# A nanobody against a DUF6968 family protein

The starting nanobody sat across a strand and a neighboring helix of its target, a DUF6968 family protein from Brevibacterium aurantiacum. All structures and outcomes here were predicted by computation and judged at the interface, with nothing measured.

Target sequence: MFTHIFYSHFHGASVRVSMDRPQQQHDGDYYCTVNIQCAKAEVDTSMNAYGVDPFQAIEAAVTIARAQMKHMDPELIVS

Starting nanobody: QVQLVESGGGLVQPGRSLRLSCAASGYILAGANVAWYRQAPGKQRELVASILGNGALVYADSVKGRFTISRDNGKNTVYLQMNSLKPEDTAVYYCNVIDKNYWGQGTQVTVSS

Here is the predicted structure of the unmutated complex.
Amino acid sequence: MFTHIFYSHFHGASVRVSMDRPQQQHDGDYYCTVNIQCAKAEVDTSMNAYGVDPFQAIEAAVTIARAQMKHMDPELIVS
Amino acid sequence: QVQLVESGGGLVQPGRSLRLSCAASGYILAGANVAWYRQAPGKQRELVASILGNGALVYADSVKGRFTISRDNGKNTVYLQMNSLKPEDTAVYYCNVIDKNYWGQGTQVTVSS
Repeated sequence: MFTHIFYSHFHGASVRVSMDRPQQQHDGDYYCTVNIQCAKAEVDTSMNAYGVDPFQAIEAAVTIARAQMKHMDPELIVS
Repeated sequence: QVQLVESGGGLVQPGRSLRLSCAASGYILAGANVAWYRQAPGKQRELVASILGNGALVYADSVKGRFTISRDNGKNTVYLQMNSLKPEDTAVYYCNVIDKNYWGQGTQVTVSS
């Protein structure tokens, strides 16, 4: 599991973003779970990113995790 | 100029289905990272589902198994099929192109008995 913690100036609080390692579904496709937690903003959400192999699932999870960081702190510059 | 137009919202009873559409003009959705967000009154906007340019799918745990995102490149449109709707799905639903931060104006979905 990978975890990144950053301070959101918009919420005035720390945000935890985590991504689990790829796991295989019964049908052979893979998924990574991404979690977003910020107690002060009452955010505790999970999402699954799916791919036909573990690398596609990781790529999708990273894309969404970065989008969620920007959503949690709109002043965060993500190039 | 880029415009995203959401449609297909409405008032439905719990357990029913709706299909939302996000039609784009001035921007090609094929190969784009497209997401649906929703915002309920008094709540923050939250991710619902995404279809990435390479075809990868993302779903929030709260909608897994009930909602399906898809893309029709021929119509330059992304869909959100919403089955087994619950009152907690009540929100304004927005279409978003992630990397470009393009947003539509939203479509209201109300699930009430």

Numbering runs sequentially along each chain, without an antibody scheme. Nanobody residues L57, Y59 and D61 made backbone hydrogen bonds with Y50, N48 and S46 of the target strand. The nanobody's L47 and V58 packed against target M47 and I64, where strand meets helix. Along that helix, CDR2 residues L52, N54 and A56 met the stretch from Q56 to T63, while framework residues Y37 and R45 hydrogen-bonded to target Q68 and H71.

Every mutation was in the nanobody, and each design was compared with the baseline, the best design up to that point.

## Design 1: Y59D

Y59, in CDR2, paired its backbone with target N48 and laid its ring against target Y50. With aspartate there, computed binding went up, and this became the baseline.

D59 kept the pairing and packing and added a hydrogen bond to Y50. Nanobody D61 gained one to N48, although N54 lost its bonds to target Q56 and E59. The extra polar contacts along the strand may have outweighed that loss.

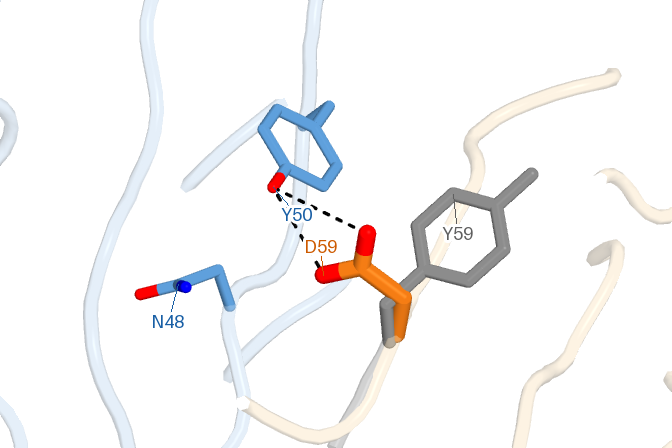
Y59D beside target N48 and Y50, with the old side chain in gray, the new one in orange and target residues in blue. Throughout, dashed lines are the polar contacts of just the one model drawn; the text counts only contacts that most of the models share.

## Design 2: N33H and D99F

N33, in CDR1, only grazed target T63, and D99, in CDR3, had no lasting contact with the target. The pair of mutations gave a predicted gain and was carried forward.

H33 packed against T63, while F99 settled onto target R66, A67 and V78. An aromatic ring suits a patch formed by alanine, valine and the aliphatic stem of arginine better than a carboxylate does. Both rings probably buried more surface, but their contributions could not be separated.

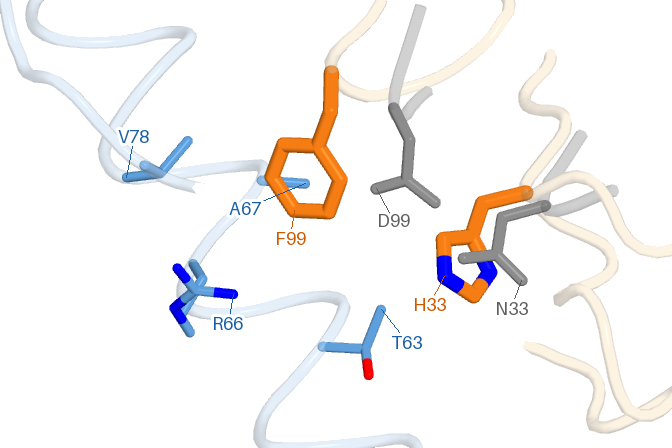
D99F and N33H with target T63, R66, A67 and V78.

## Design 3: N54K and K100M

In the baseline, CDR2 residue N54 merely brushed target Q56 and E59, and CDR3 residue K100 made no steady contact. Predicted affinity was higher after these mutations, and both were kept.

K54 formed a salt bridge with E59, whereas M100 stayed off the target. The charge pair was the likelier explanation, since lysine has both the reach and the charge to meet glutamate, though it was not tested alone.

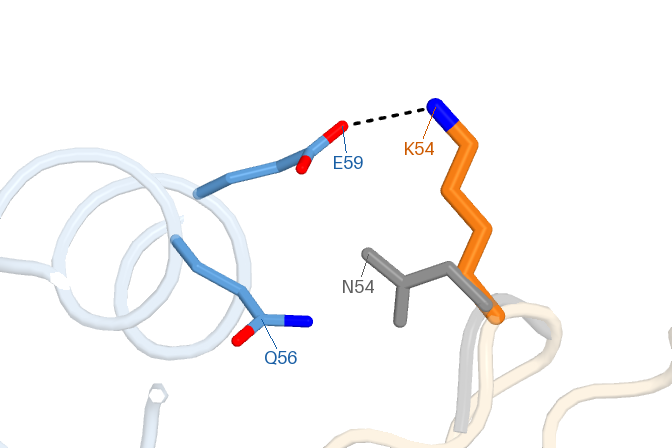
N54K with target Q56 and E59.

## Design 4: A56M and N101D

The small A56 of CDR2 made only glancing contact with target Y50 and A60, and N101 of CDR3 did not engage the target. This design was more likely to bind, by the model, and took over as the baseline.

M56 lay along the target helix against Q56, E59 and A60, while D101 found no partner. The long, flexible methionine presumably covered surface that alanine could not reach, although a contribution from D101 could not be excluded.

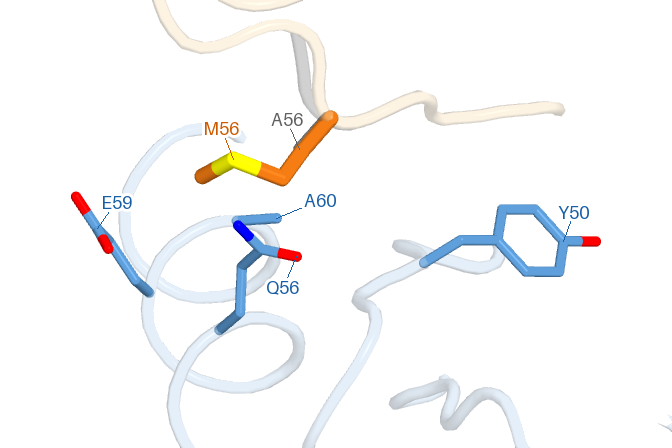
A56M with target Y50, Q56, E59 and A60.

## Design 5: D59Y

This mutation restored the original tyrosine in place of D59, which paired with the backbone of target N48 and both packed and hydrogen-bonded with Y50. Computed binding was essentially unchanged, so the baseline kept D59.

Y59 retained the pairing and packing, but the bond to Y50 disappeared, as did the one from nanobody D61 to N48. Those bonds apparently mattered little in this background, and the contacts did not explain why aspartate's earlier advantage had faded.

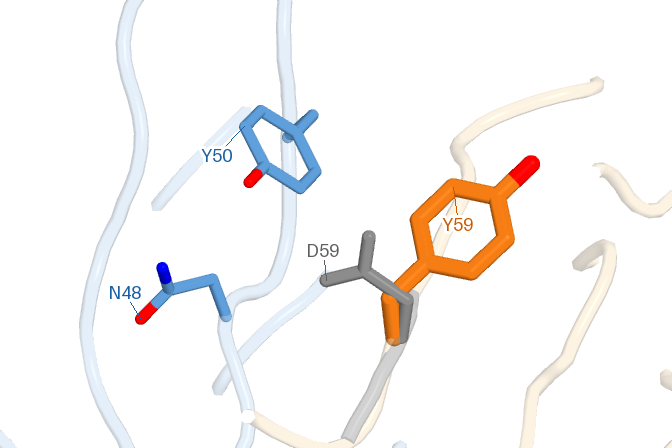
D59Y with target N48 and Y50.

## Design 6: L52P and F99W

L52 of CDR2 rested on target A60 and T63, and F99 of CDR3 covered R66, A67 and V78. Mutating them together produced a large predicted loss, and the baseline stood.

The model could not place this nanobody with confidence, leaving no new contacts to read. Proline might have distorted the CDR2 backbone, or tryptophan might have been too bulky for the patch.

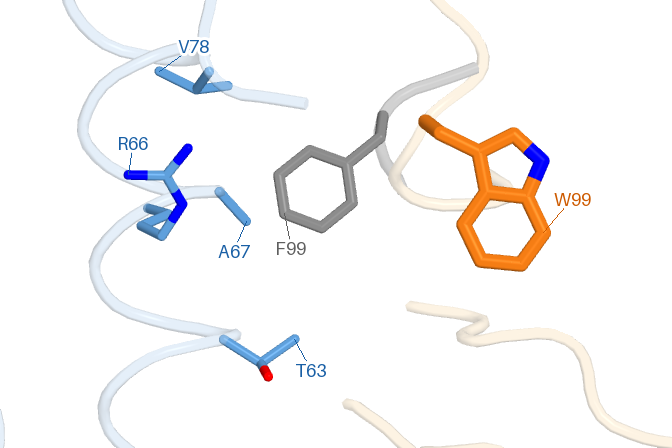
F99W, overlaid on the baseline pose, with target T63, R66, A67 and V78.

## Design 7: V58L and I98W

V58 of CDR2 nestled among target M47, A49 and I64, while I98 of CDR3 touched A67. The enlarged pair was computed to be strongly unfavorable and was dropped.

No reliable binding pose emerged. Both mutations kept hydrophobic character while adding volume, so crowding was a plausible cause, though it could have arisen at either site.

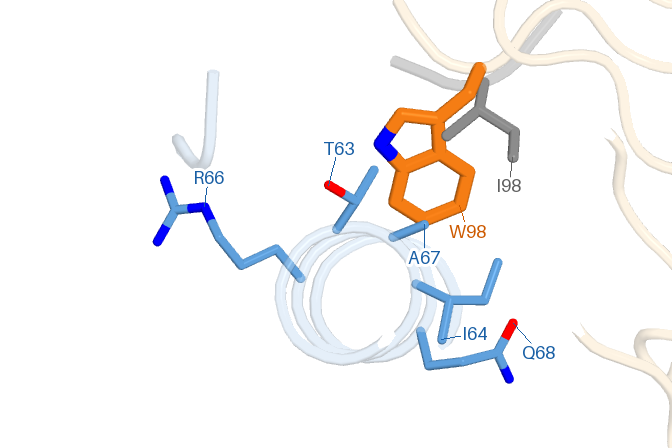
I98W, superimposed on the baseline pose, with target T63, I64, R66, A67 and Q68.

## Design 8: V58N and D59H

These CDR2 neighbors had different jobs: V58 packed against target M47, A49 and I64, and D59 engaged N48 and Y50. Computed binding fell sharply, and neither mutation was retained.

The model was again unsure how the chains met. Since position 59 had tolerated a tyrosine ring, suspicion fell mainly on N58, whose amide would be poorly satisfied among nonpolar side chains. Histidine was not cleared, however.

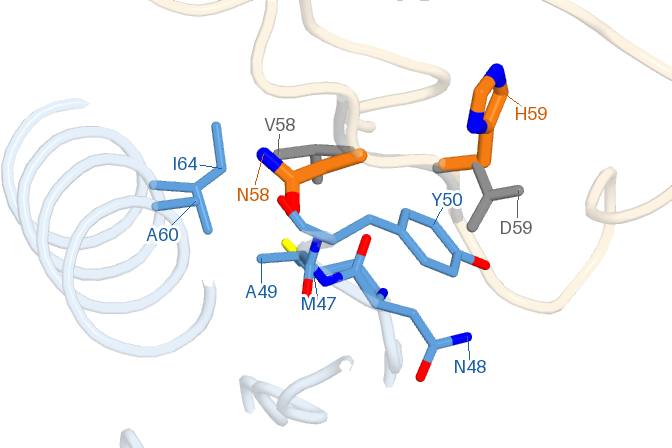
V58N and D59H, placed on the baseline pose, with target M47, N48, A49, Y50, A60 and I64.

## Design 9: L52F and L57F

Within CDR2, L52 packed on target A60 and T63, and L57 paired its backbone with Y50. With phenylalanine at both positions, predicted affinity was much lower, and the leucines stayed.

F52 touched the same residues, and F57 kept the pairing while adding packing on Y50, but nanobody K54 lost its salt bridge to E59. The rings may have nudged the loop out of place, though the contacts only partly explained so large a drop.

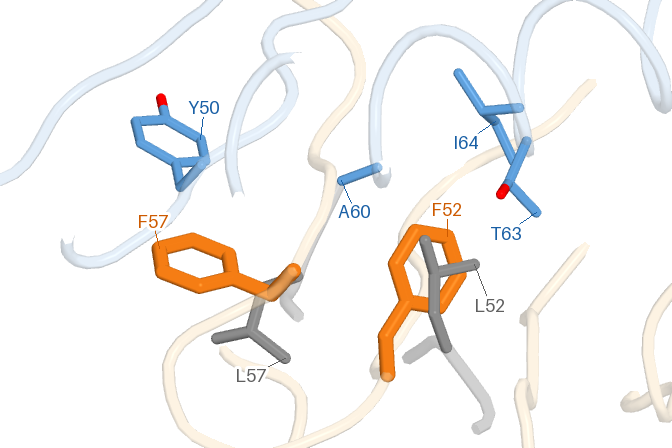
L52F and L57F with target Y50, A60, T63 and I64.

## Design 10: M56V

M56 stretched from CDR2 across target Q56, E59 and A60. Valine made the design far less likely to bind, by the model, so methionine remained.

V56 still touched Q56 and A60 but no longer reached E59. This single mutation isolated the importance of M56 and, taken with the original alanine, suggested that the site needed length as well as hydrophobicity.

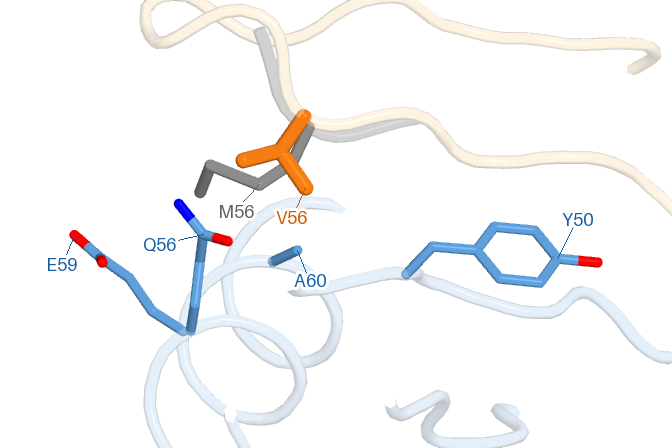
M56V with target Y50, Q56, E59 and A60.

## Design 11: V58P and I98N

V58 occupied the surface formed by target M47, A49 and I64, and I98 leaned on A67. The result was a steep predicted loss, leaving the baseline in place.

The complex had no trustworthy pose. Proline could have disrupted the strand pairing on either side of position 58, while asparagine put a polar group where a hydrophobic contact had been. Either might have been responsible.

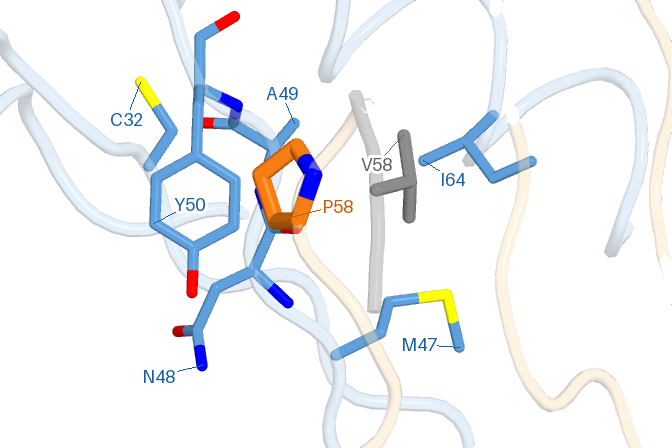
V58P, laid over the baseline pose, with target C32, M47, N48, A49, Y50 and I64.

## Design 12: L57V and D59Y

L57 and D59 paired with the target strand at Y50 and N48, and D59 also packed and hydrogen-bonded with Y50. Predicted affinity held about level, and the baseline was not replaced.

Both backbone pairings survived. V57 and Y59 packed on Y50, and nanobody L47 picked up target Q68, while the same hydrogen bonds were lost as in design 5. These positions probably tolerated change because they worked largely through the backbone.

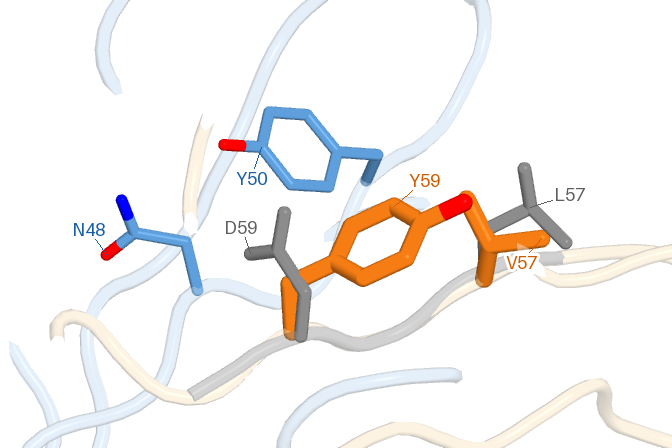
D59Y and L57V with target N48 and Y50.

## Design 13: V58A and F99Q

V58 contacted target M47, A49 and I64, and F99 lay on R66, A67 and V78. This combination was computed to be highly unfavorable and was set aside.

A58 kept A49 and I64 but fell short of M47, and Q99 made no stable contact. Hydrophobic packing was thus lost at separate sites, and both losses may have contributed.

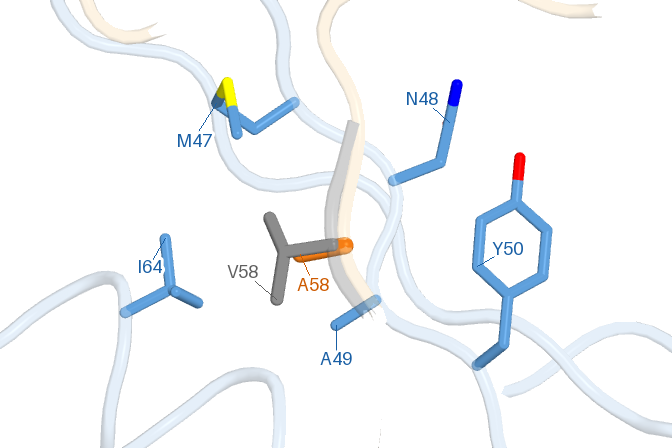
V58A with target M47, N48, A49, Y50 and I64.

## Design 14: K54G and V58A

K54 packed against target E59 and formed a salt bridge with it, while V58 met M47, A49 and I64. Computed binding went down, and the baseline was kept.

G54 left the target, and A58 again missed M47. In the framework, Y37 lost its hydrogen bond to target Q68 as L47 gained packing there. The decline was milder than in design 13, hinting that F99 mattered more than K54.

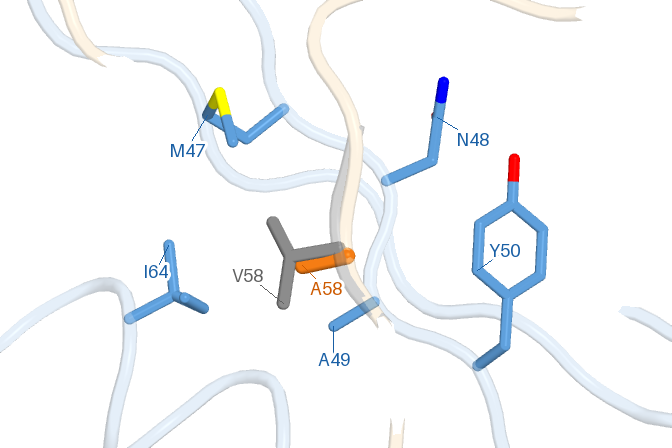
V58A with target M47, N48, A49, Y50 and I64.

## Design 15: V58T and F99Y

Each mutation introduced a hydroxyl, one at V58, against target M47, A49 and I64, and the other at F99, against R66, A67 and V78. Predicted affinity was far lower, and neither was adopted.

T58 lost M47. Y99 gave up R66 but hydrogen-bonded to the backbone of target T63, and nanobody D59 gained a bond to N48. The new polar contacts apparently could not make up for the poorer packing.

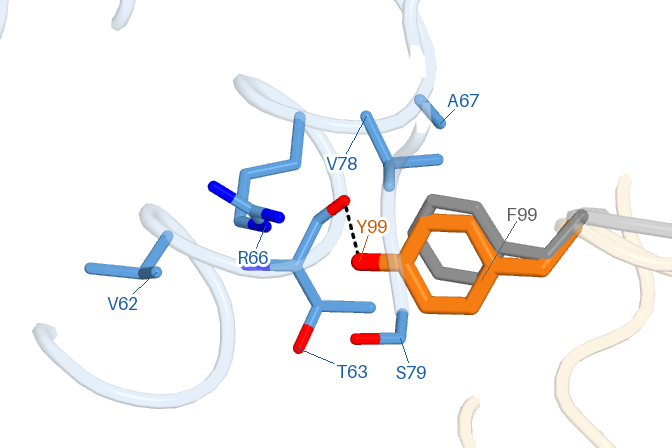
F99Y with target V62, T63, R66, A67, V78 and S79.

## Design 16: V58T

Here threonine alone replaced V58, against target M47, A49 and I64. A large predicted loss followed, and valine stayed.

T58 kept A49 and I64 but lost M47, so this mutation could by itself account for design 15. Threonine is nearly valine's shape, which pointed to the cost of burying a hydroxyl. That might also explain why the smaller but nonpolar alanine did less harm in design 14.

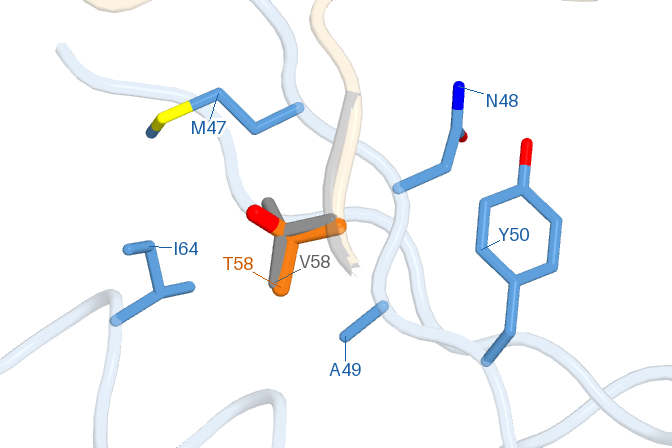
V58T with target M47, N48, A49, Y50 and I64.

## The best design and what the target wants

Design 4 was the best overall, carrying N33H, N54K, A56M, Y59D, D99F, K100M and N101D. Its interface was modelled with confidence, and its predicted affinity was far higher than the starting nanobody's.

Final nanobody: QVQLVESGGGLVQPGRSLRLSCAASGYILAGAHVAWYRQAPGKQRELVASILGKGMLVDADSVKGRFTISRDNGKNTVYLQMNSLKPEDTAVYYCNVIFMDYWGQGTQVTVSS

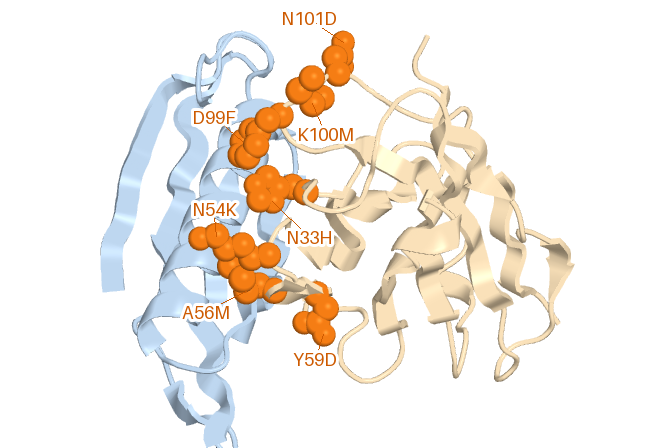
The final complex, with the target in pale blue, the nanobody in pale orange and side chains that differ from the start as orange spheres.

The predictions favored a binder that paired with the target strand through positions 57, 59 and 61 and covered the adjacent helix. The clearest side-chain preferences were valine at 58, against target M47, A49 and I64, and a long methionine at 56, across Q56, E59 and A60. Evidence from paired mutations also supported phenylalanine at 99 on R66, A67 and V78, lysine at 54 opposite E59, histidine at 33 on T63, and keeping L52 and I98. Framework residues Y37, R45 and L47 contacted the target but were never varied.

There was latitude for leucine or valine at 57 and aspartate or tyrosine at 59, while 100 and 101 made no steady contact. The predictions argued most directly against a polar group at 58 or a shorter side chain at 56 and, less certainly, against proline in CDR2 or extra bulk at 52, 58 and 98.